Scientist: How does a small helical protein grip a helical surface where greasy side chains lie among lysines and acids? That is the problem posed by this coil containing protein from an unclassified Caudoviricetes virus.

The target sequence is: MEQQESFDTLEDLATNDLEVMLTSKYITSEKLKTWLTSTKEGKAISGELVSMHEQAIDSFTNCDASNVEAMQKAKMDLELTKKVYEFFNGIFQDGEIARKQLSGELE

The starting minibinder is: DDDLDVEDFVEILLTFVEQVVKEGEKSPSSSSSKEKREQIESLFRFFLALFAALFRASAGAGGGGSSKSKKLIKAVIRLFRRIIRRFKK

Computed backbone of the complex, before any changes:
């Protein structure tokens, strides 16, 4: 009786922790999407990220091929903007997966 | 319930910074101090550009010079202090 109740309680706590984590991922993803697309500050960030990516490409394109230092700097900047896009996309993908798990769409 | 605000966004960016720094520490091909310095400089240029865009957007809201701008400045200072602290290690 007590051991059976303990097992059910531990399983219930583990399930609740999972649901809390999945809900948090979903809510964070949705709030970030809304902030980036609908607020003035978020739109400024989104536009600047695009601008930095384009500037890194332009720097690489307009750089003299013999200027190794300038090409390395442009490559570092381009890689950083790509990492930021991957980071945000990761948050969005985690949110979508969480939504599907919470709704039972994934096995 | 409440929408994401600028401070929440800054905390998300701090998570990104920690991830980038941690990746740099794990790279066996990192030739150490020069490459890390270039990465740090790239991070600082990146965040300075982002925050310049944020300040321009906040100043253009018709509420410029308000408590909203002061909160943004405080959040930016906190972020840069955390970046500097991480690179001291």
């Amino acid at each position: 009786m007590e051991q059976q109740e303990s097992f059910d309680t531990l399983e219930d706590l583990a399930t609740n922790d999972l649901e809390v984590m999945l809900t948090s991922k979903y809510i964070t993803s949705e709030k970030l999407k809304t902030w980036l697309t609908s607020t003035k500050e978020g739109k400024a960030i989104s536009g600047e990220l695009v601008s930095m990516h384009e500037q890194a490409i332009d720097s690489f394109t307009n750089c003299d091929a013999s200027n190794v230092e300038a090409m390395q700097k442009a490559k570092m900047d381009l890689e950083l903007t790509k990492k930021v896009y991957e980071f945000f996309n990761g948050i969005f993908q985690d949110g979508e997966i969480a939504r599907k798990q919470l709704s039972g769409e994934l096995e | 319930d409440d929408d994401l605000d600028v401070e929440d966004f800054v905390e998300i960016l701090l998570t990104f910074v920690e991830q980038v720094v941690k990746e740099g520490e794990k790279s066996p091909s990192s030739s150490s101090s020069k490459e890390k310095r270039e990465q740090i400089e790239s991070l600082f240029r990146f965040f300075l550009a982002l925050f310049a865009a944020l300040f321009r957007a906040s100043a253009g809201a018709g509420g410029g010079g308000s408590s909203k701008s002061k909160k943004l400045i405080k959040a930016v200072i906190r972020l840069f202090r955390r970046i500097i602290r991480r690179f001291k290690k």

Colleague: The structures and binding effects here are all computed, and would need experiments to confirm them. Each variant changes the binder and is compared with the running best, initially the starting design.

Scientist: Binder L4, in the opening loop, touches target K31, L32 and W35, while loop residue E23 forms a salt bridge with target K83. Should L4Q+E23H go into affinity maturation?

Colleague: No, it is predicted to undermine binding. Neither new residue keeps a steady contact. Losing leucine's greasy surface may be the cost, but the changes aren't tested separately.

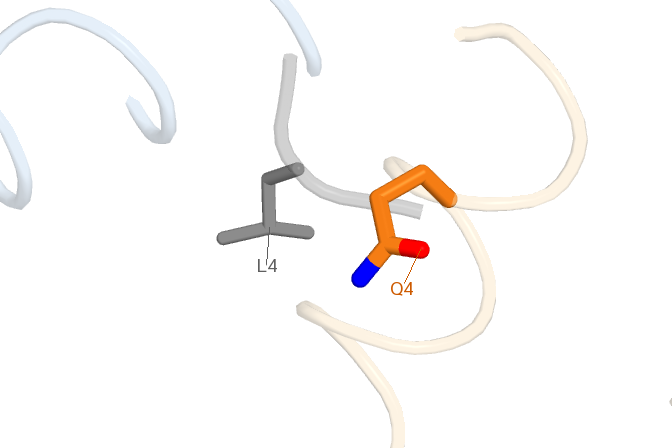
L4Q with the old binder overlaid on the new pose and no target residue near enough to draw; close-ups show old side chains gray, new ones orange and target residues blue. In every panel, a dashed line is a polar contact in that particular model; a bond that most other predictions lack is treated as absent in the text.

Scientist: In helix 2, L43 rests on target L80, and L54 on target E41 and I45. Is L43F+L54K predicted to improve, impair or maintain binding?

Colleague: It is expected to impair it severely, and no reliable complex emerges. A bulkier ring or a charge beside target I45 could each spoil the fit.

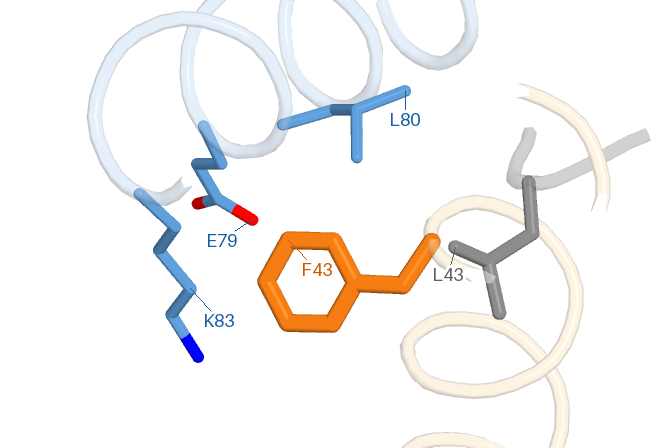
L43F with target E79, L80 and K83.

Scientist: G60, in helix 2, only grazes target K40. Which way does G60E shift predicted affinity?

Colleague: Neither way, by prediction. Glutamate forms a salt bridge with that lysine, but binder A57 loses its backbone hydrogen bond to it, so this may be an even trade.

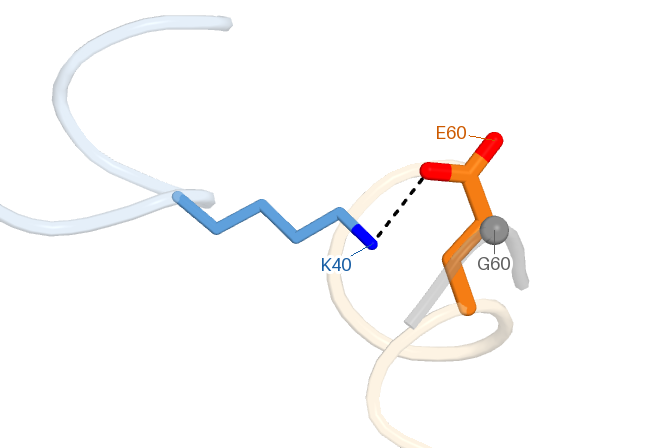
G60E with target K40.

Scientist: F9, in helix 1, nestles among target L32, W35, I45 and F88. Does F9M compromise modelled binding?

Colleague: Yes, heavily, in the prediction. Methionine retains only target W35. It is hydrophobic too, but its slim chain probably can't fill the space as a broad ring does.

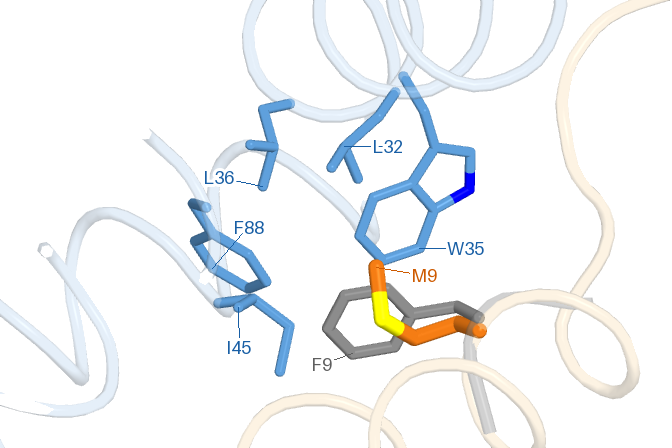
F9M with target L32, W35, L36, I45 and F88.

Scientist: F16, in helix 1, covers target L80, K83, V84 and F87. R45, in helix 2, pairs with target D77 and lies against the like-charged target K73. If built, would F16P+R45S beat the running best?

Colleague: Probably not; it is predicted to fall short. Proline loses target L80 and serine loses the salt bridge. Proline also tends to disrupt helices, so either change could be responsible.

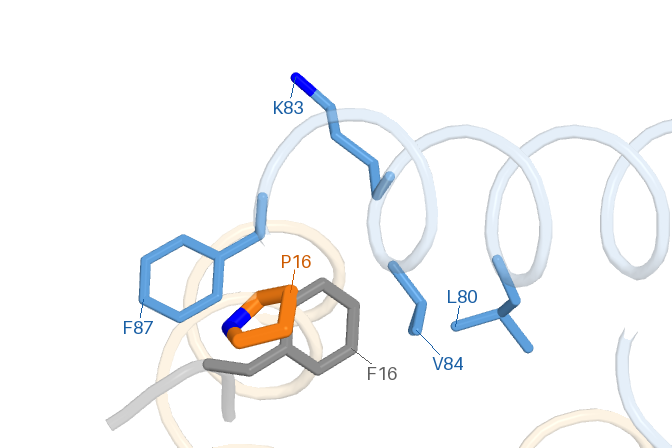
F16P with target L80, K83, V84 and F87.

Scientist: D2, in the opening loop, makes a backbone hydrogen bond to target K31. Is D2N worth including in maturation?

Colleague: It's optional, as predicted binding seems unaffected. Asparagine just brushes that lysine, suggesting the bond contributes little.

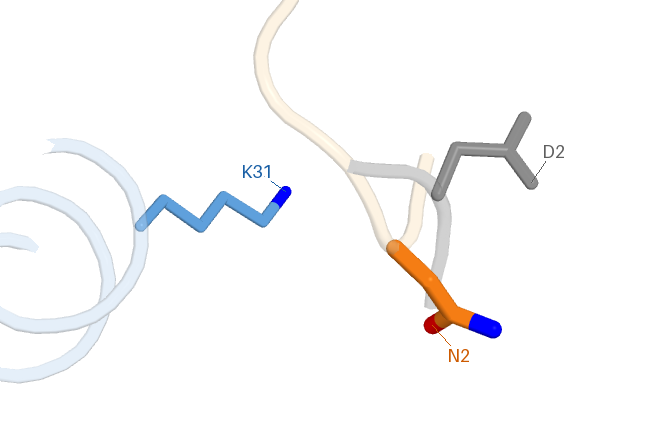
D2N with target K31.

Scientist: In helix 2, F46 sits among target L49, M52, L80, T81 and V84, while R56 hardly reaches target E48. What is your estimate for F46H+R56W?

Colleague: It is predicted to impair binding badly, leaving no trustworthy pose. A polar histidine seems ill suited to that oily pocket, though the tryptophan may contribute.

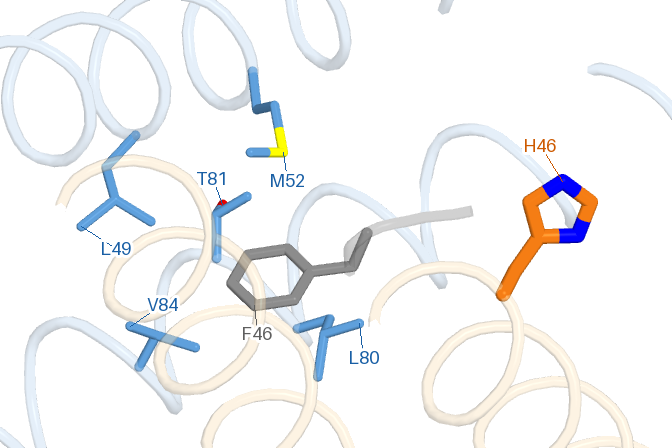
F46H overlaid on the earlier design's pose, with target L49, M52, L80, T81 and V84.

Scientist: Loop residue D3 has no steady target contact. Does D3A move computed affinity up or down?

Colleague: Neither; predicted affinity is about the same. Alanine also stays clear of the target, so there is probably little to gain or lose.

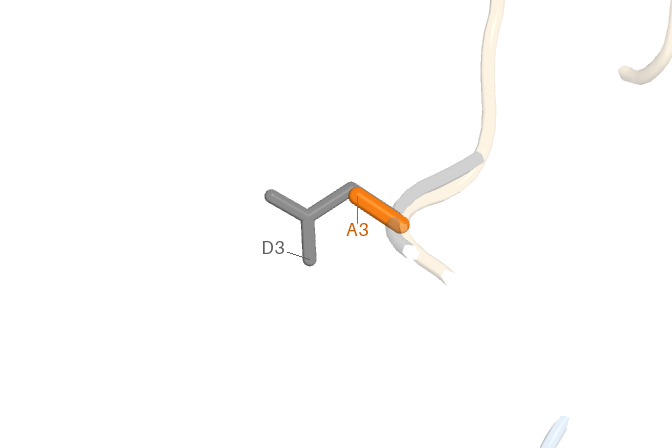
D3A, with no target residue near enough to draw.

Scientist: I12, in helix 1, touches target L32 and F87. Is I12L expected to weaken binding?

Colleague: No, it is predicted to match the running best. Leucine keeps target L32 and lets go of F87, so a similar greasy side chain apparently suffices.

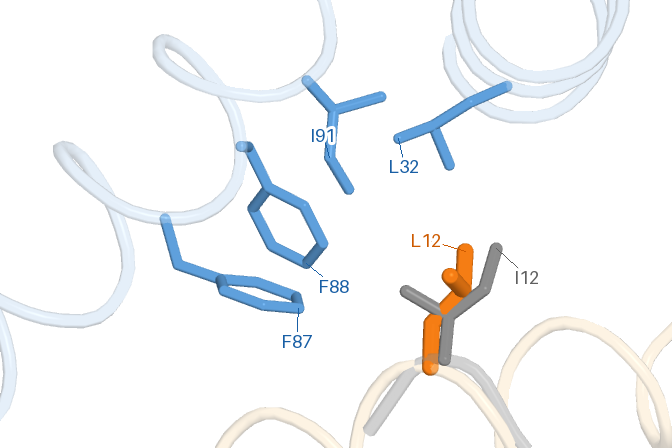
I12L with target L32, F87, F88 and I91.

Scientist: Take both helix 1 rings, F9 by target W35 and F88, and F16 by target V84 and F87. Would F9M+F16Q outdo the running best?

Colleague: Probably not; it is expected to fall far short. The binder shifts, with methionine against target K31, L32 and W35, and glutamine against target F87 and I91. Losing both rings may unseat the helix, though F9M alone is already very costly.

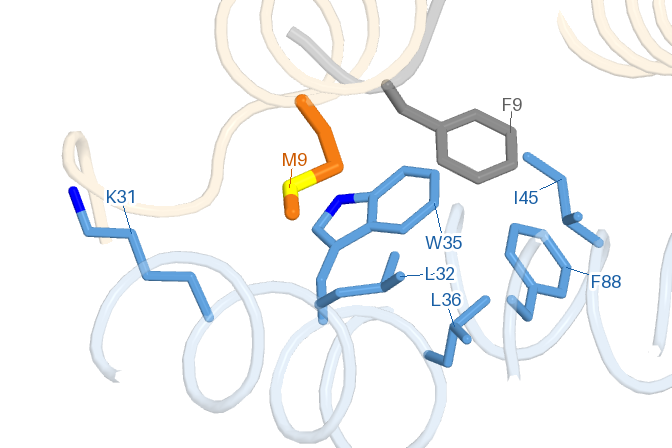
F9M with target K31, L32, W35, L36, I45 and F88.

Scientist: F16's neighbours include target L80 and K83, and loop residue A61 touches target K40. Should F16Y+A61L go forward?

Colleague: No, it seems to undermine predicted binding. Leucine keeps target K40, but tyrosine loses target L80, and binder E23's salt bridge and A57's hydrogen bond disappear. The added hydroxyl may fit poorly, but I can't separate it from A61L.

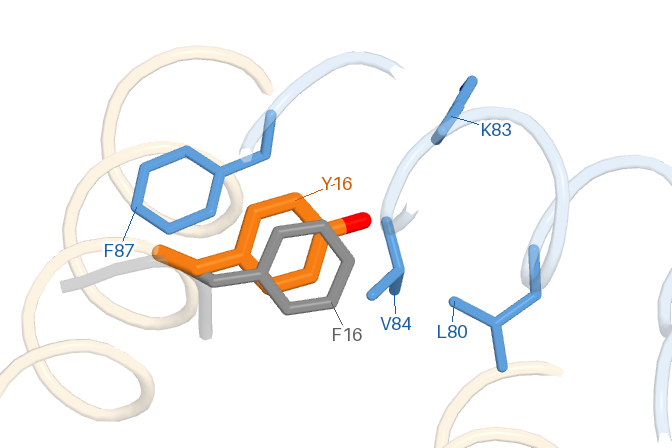
F16Y with target L80, K83, V84 and F87.

Scientist: Loop residue E23 pairs with target K83, and S42, in helix 2, hydrogen bonds to target D77. Is E23P+S42D likely to help, hurt or do nothing?

Colleague: It is predicted to improve binding, and becomes the running best. Both polar links vanish: proline has no steady contact, and aspartate leans on target M76. Binder V20 and L54 now reach target K83 and W35 respectively, while F16 loses target L80. Proline may favorably restrict the loop, but the contacts don't clearly explain the gain.

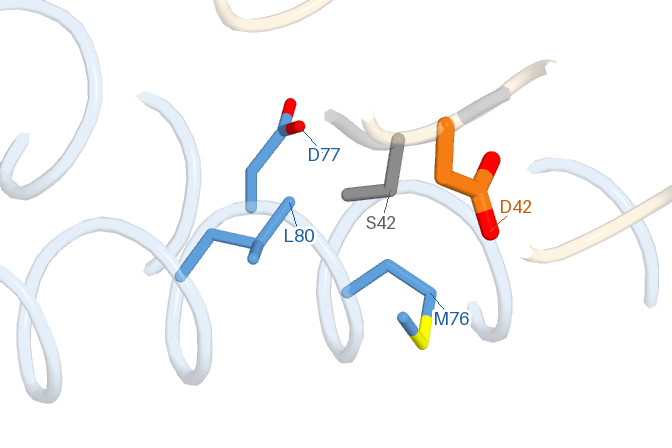
S42D with target M76, D77 and L80.

Scientist: On that new background, F46 still meets target L49, M52, L80, T81 and V84. Where does F46L take modelled affinity?

Colleague: Downward, by prediction. Leucine holds only target M52 and L80. This pocket seems to need size as well as hydrophobicity.

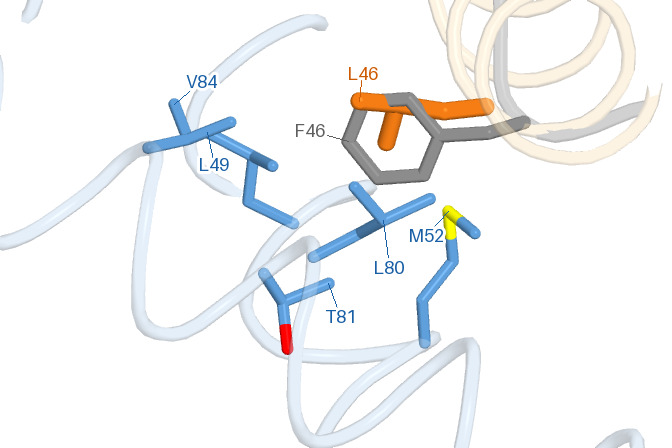
F46L with target L49, M52, L80, T81 and V84.

Scientist: G60 now has no steady contact. Does G60E compromise computed binding here?

Colleague: No, they are predicted to be even. The salt bridge to target K40 forms again, but water probably competes well for these charges, leaving little net benefit.

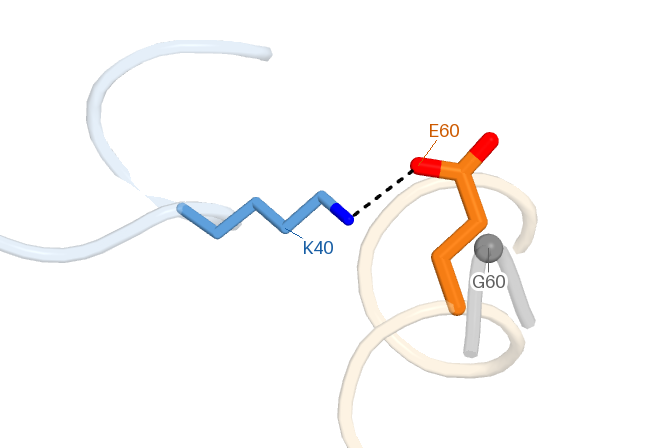
G60E with target K40.

Scientist: L50, in helix 2, lies against target I45, E48, L49 and M52. Would L50F beat the running best?

Colleague: Probably not; it is predicted to bind less well. The ring keeps the same partners, but binder F46 loses target T81, and binder D42 sits near the like-charged target D77. The extra bulk may nudge the helix out of place.

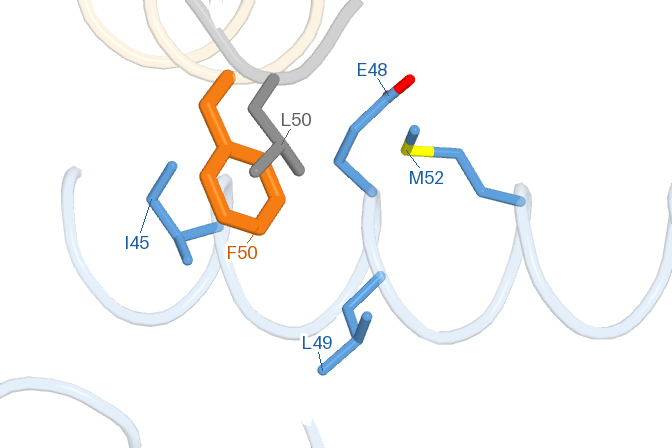
L50F with target I45, E48, L49 and M52.

Scientist: F9 still occupies the pocket of target L32, W35, I45 and F88. Does F9M belong in maturation on this background?

Colleague: No, it is predicted to damage binding severely. No dependable pose remains, which again suggests that the ring anchors helix 1.

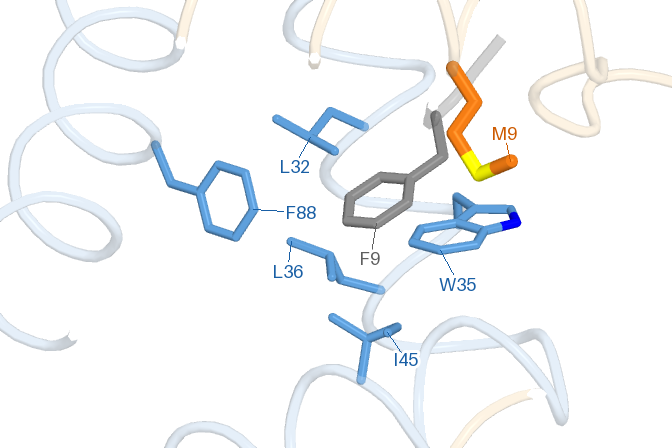
F9M with target L32, W35, L36, I45 and F88.

Scientist: In that same pocket, is F9V expected to improve, impair or maintain binding?

Colleague: It is predicted to impair it greatly. Valine reaches only target W35, and binder I12 loses target L32. Like methionine, it probably leaves the pocket underfilled.

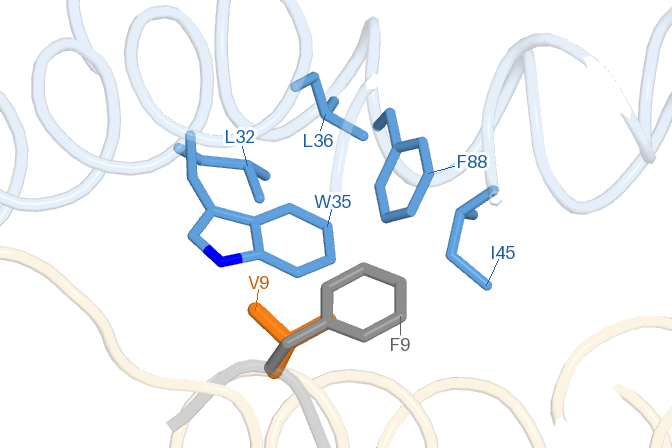
F9V with target L32, W35, L36, I45 and F88.

Scientist: L4 touches target K31, L32 and W35, and F16 now touches target K83, V84 and F87. Which direction for L4R+F16Y?

Colleague: Steeply downward in predicted affinity, with no credible placement of the binder. Arginine brings positive charge toward target K31, and tyrosine adds a hydroxyl to a largely greasy patch. Either might be the cause.

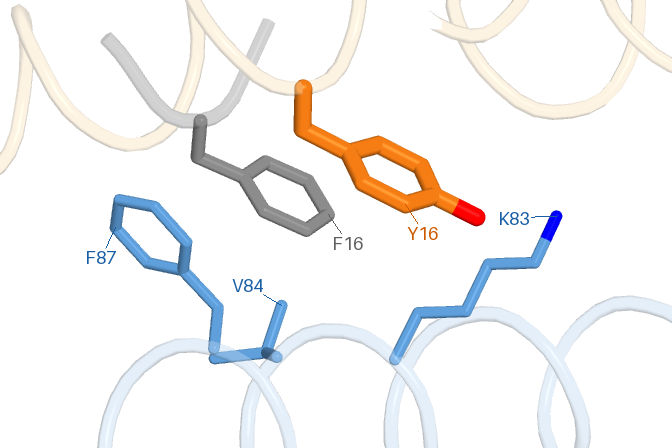
F16Y overlaid on the earlier design's pose, with target K83, V84 and F87.

Scientist: D42, in helix 2, rests against target M76. Does D42S compromise modelled binding?

Colleague: No, it's a predicted improvement and becomes the running best. Serine keeps target M76 and restores the hydrogen bond to target D77, while binder F16 regains target L80 and Q39 reaches target M76. A neutral hydroxyl probably suits the neighbouring acid better than another negative charge.

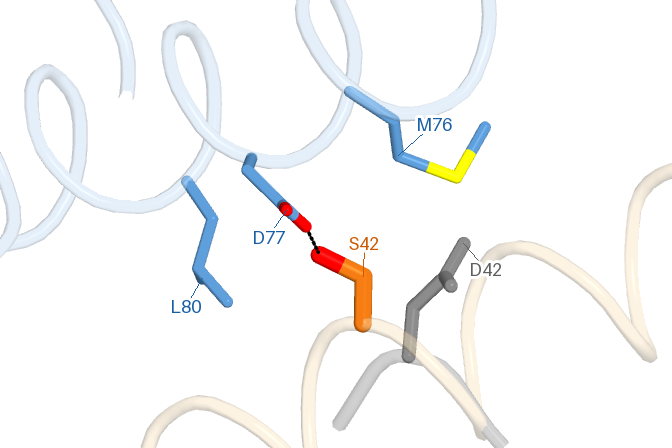
D42S with target M76, D77 and L80.

Scientist: Which design comes out best overall?

Colleague: That last variant, which has a confidently modelled interface: DDDLDVEDFVEILLTFVEQVVKPGEKSPSSSSSKEKREQIESLFRFFLALFAALFRASAGAGGGGSSKSKKLIKAVIRLFRRIIRRFKK

With S42 restored, it differs from the start only by E23P, so its predicted advantage over the start belongs to that change. The earlier pair apparently gains despite S42D.

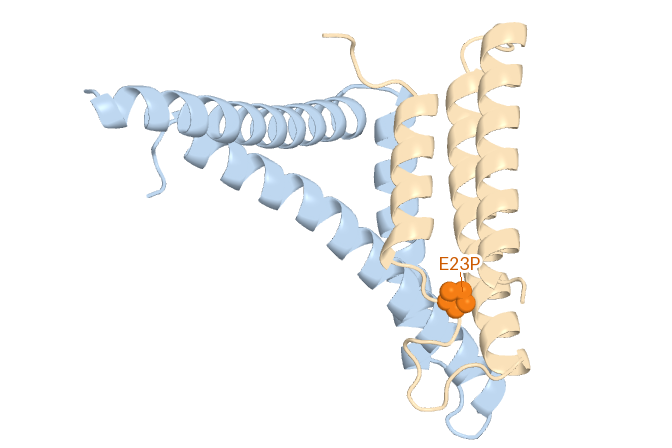
The final complex, with the target pale blue, the binder pale orange and the side chain that differs from the start as orange spheres.

Scientist: So what does this target want from a binder?

Colleague: The predictions favor phenylalanine at binder position 9, against target L32, W35, I45 and F88, and at 46, against target L49, M52, L80, T81 and V84. Smaller hydrophobic side chains fall short at both, whereas position 50 prefers leucine to a ring. Keeping F16 and the leucines at 4, 43 and 54 also looks prudent, though that evidence comes only from paired changes.

Around this core, they favor serine at 42 beside target D77, and proline at 23 even at the cost of a salt bridge. Positions 2, 3, 12 and 60 tolerate the substitutions tried. They argue against shrinking the anchoring rings, putting polar groups into the greasy patches, or placing an acid beside target D77, and an added salt bridge to target K40 brings no predicted gain.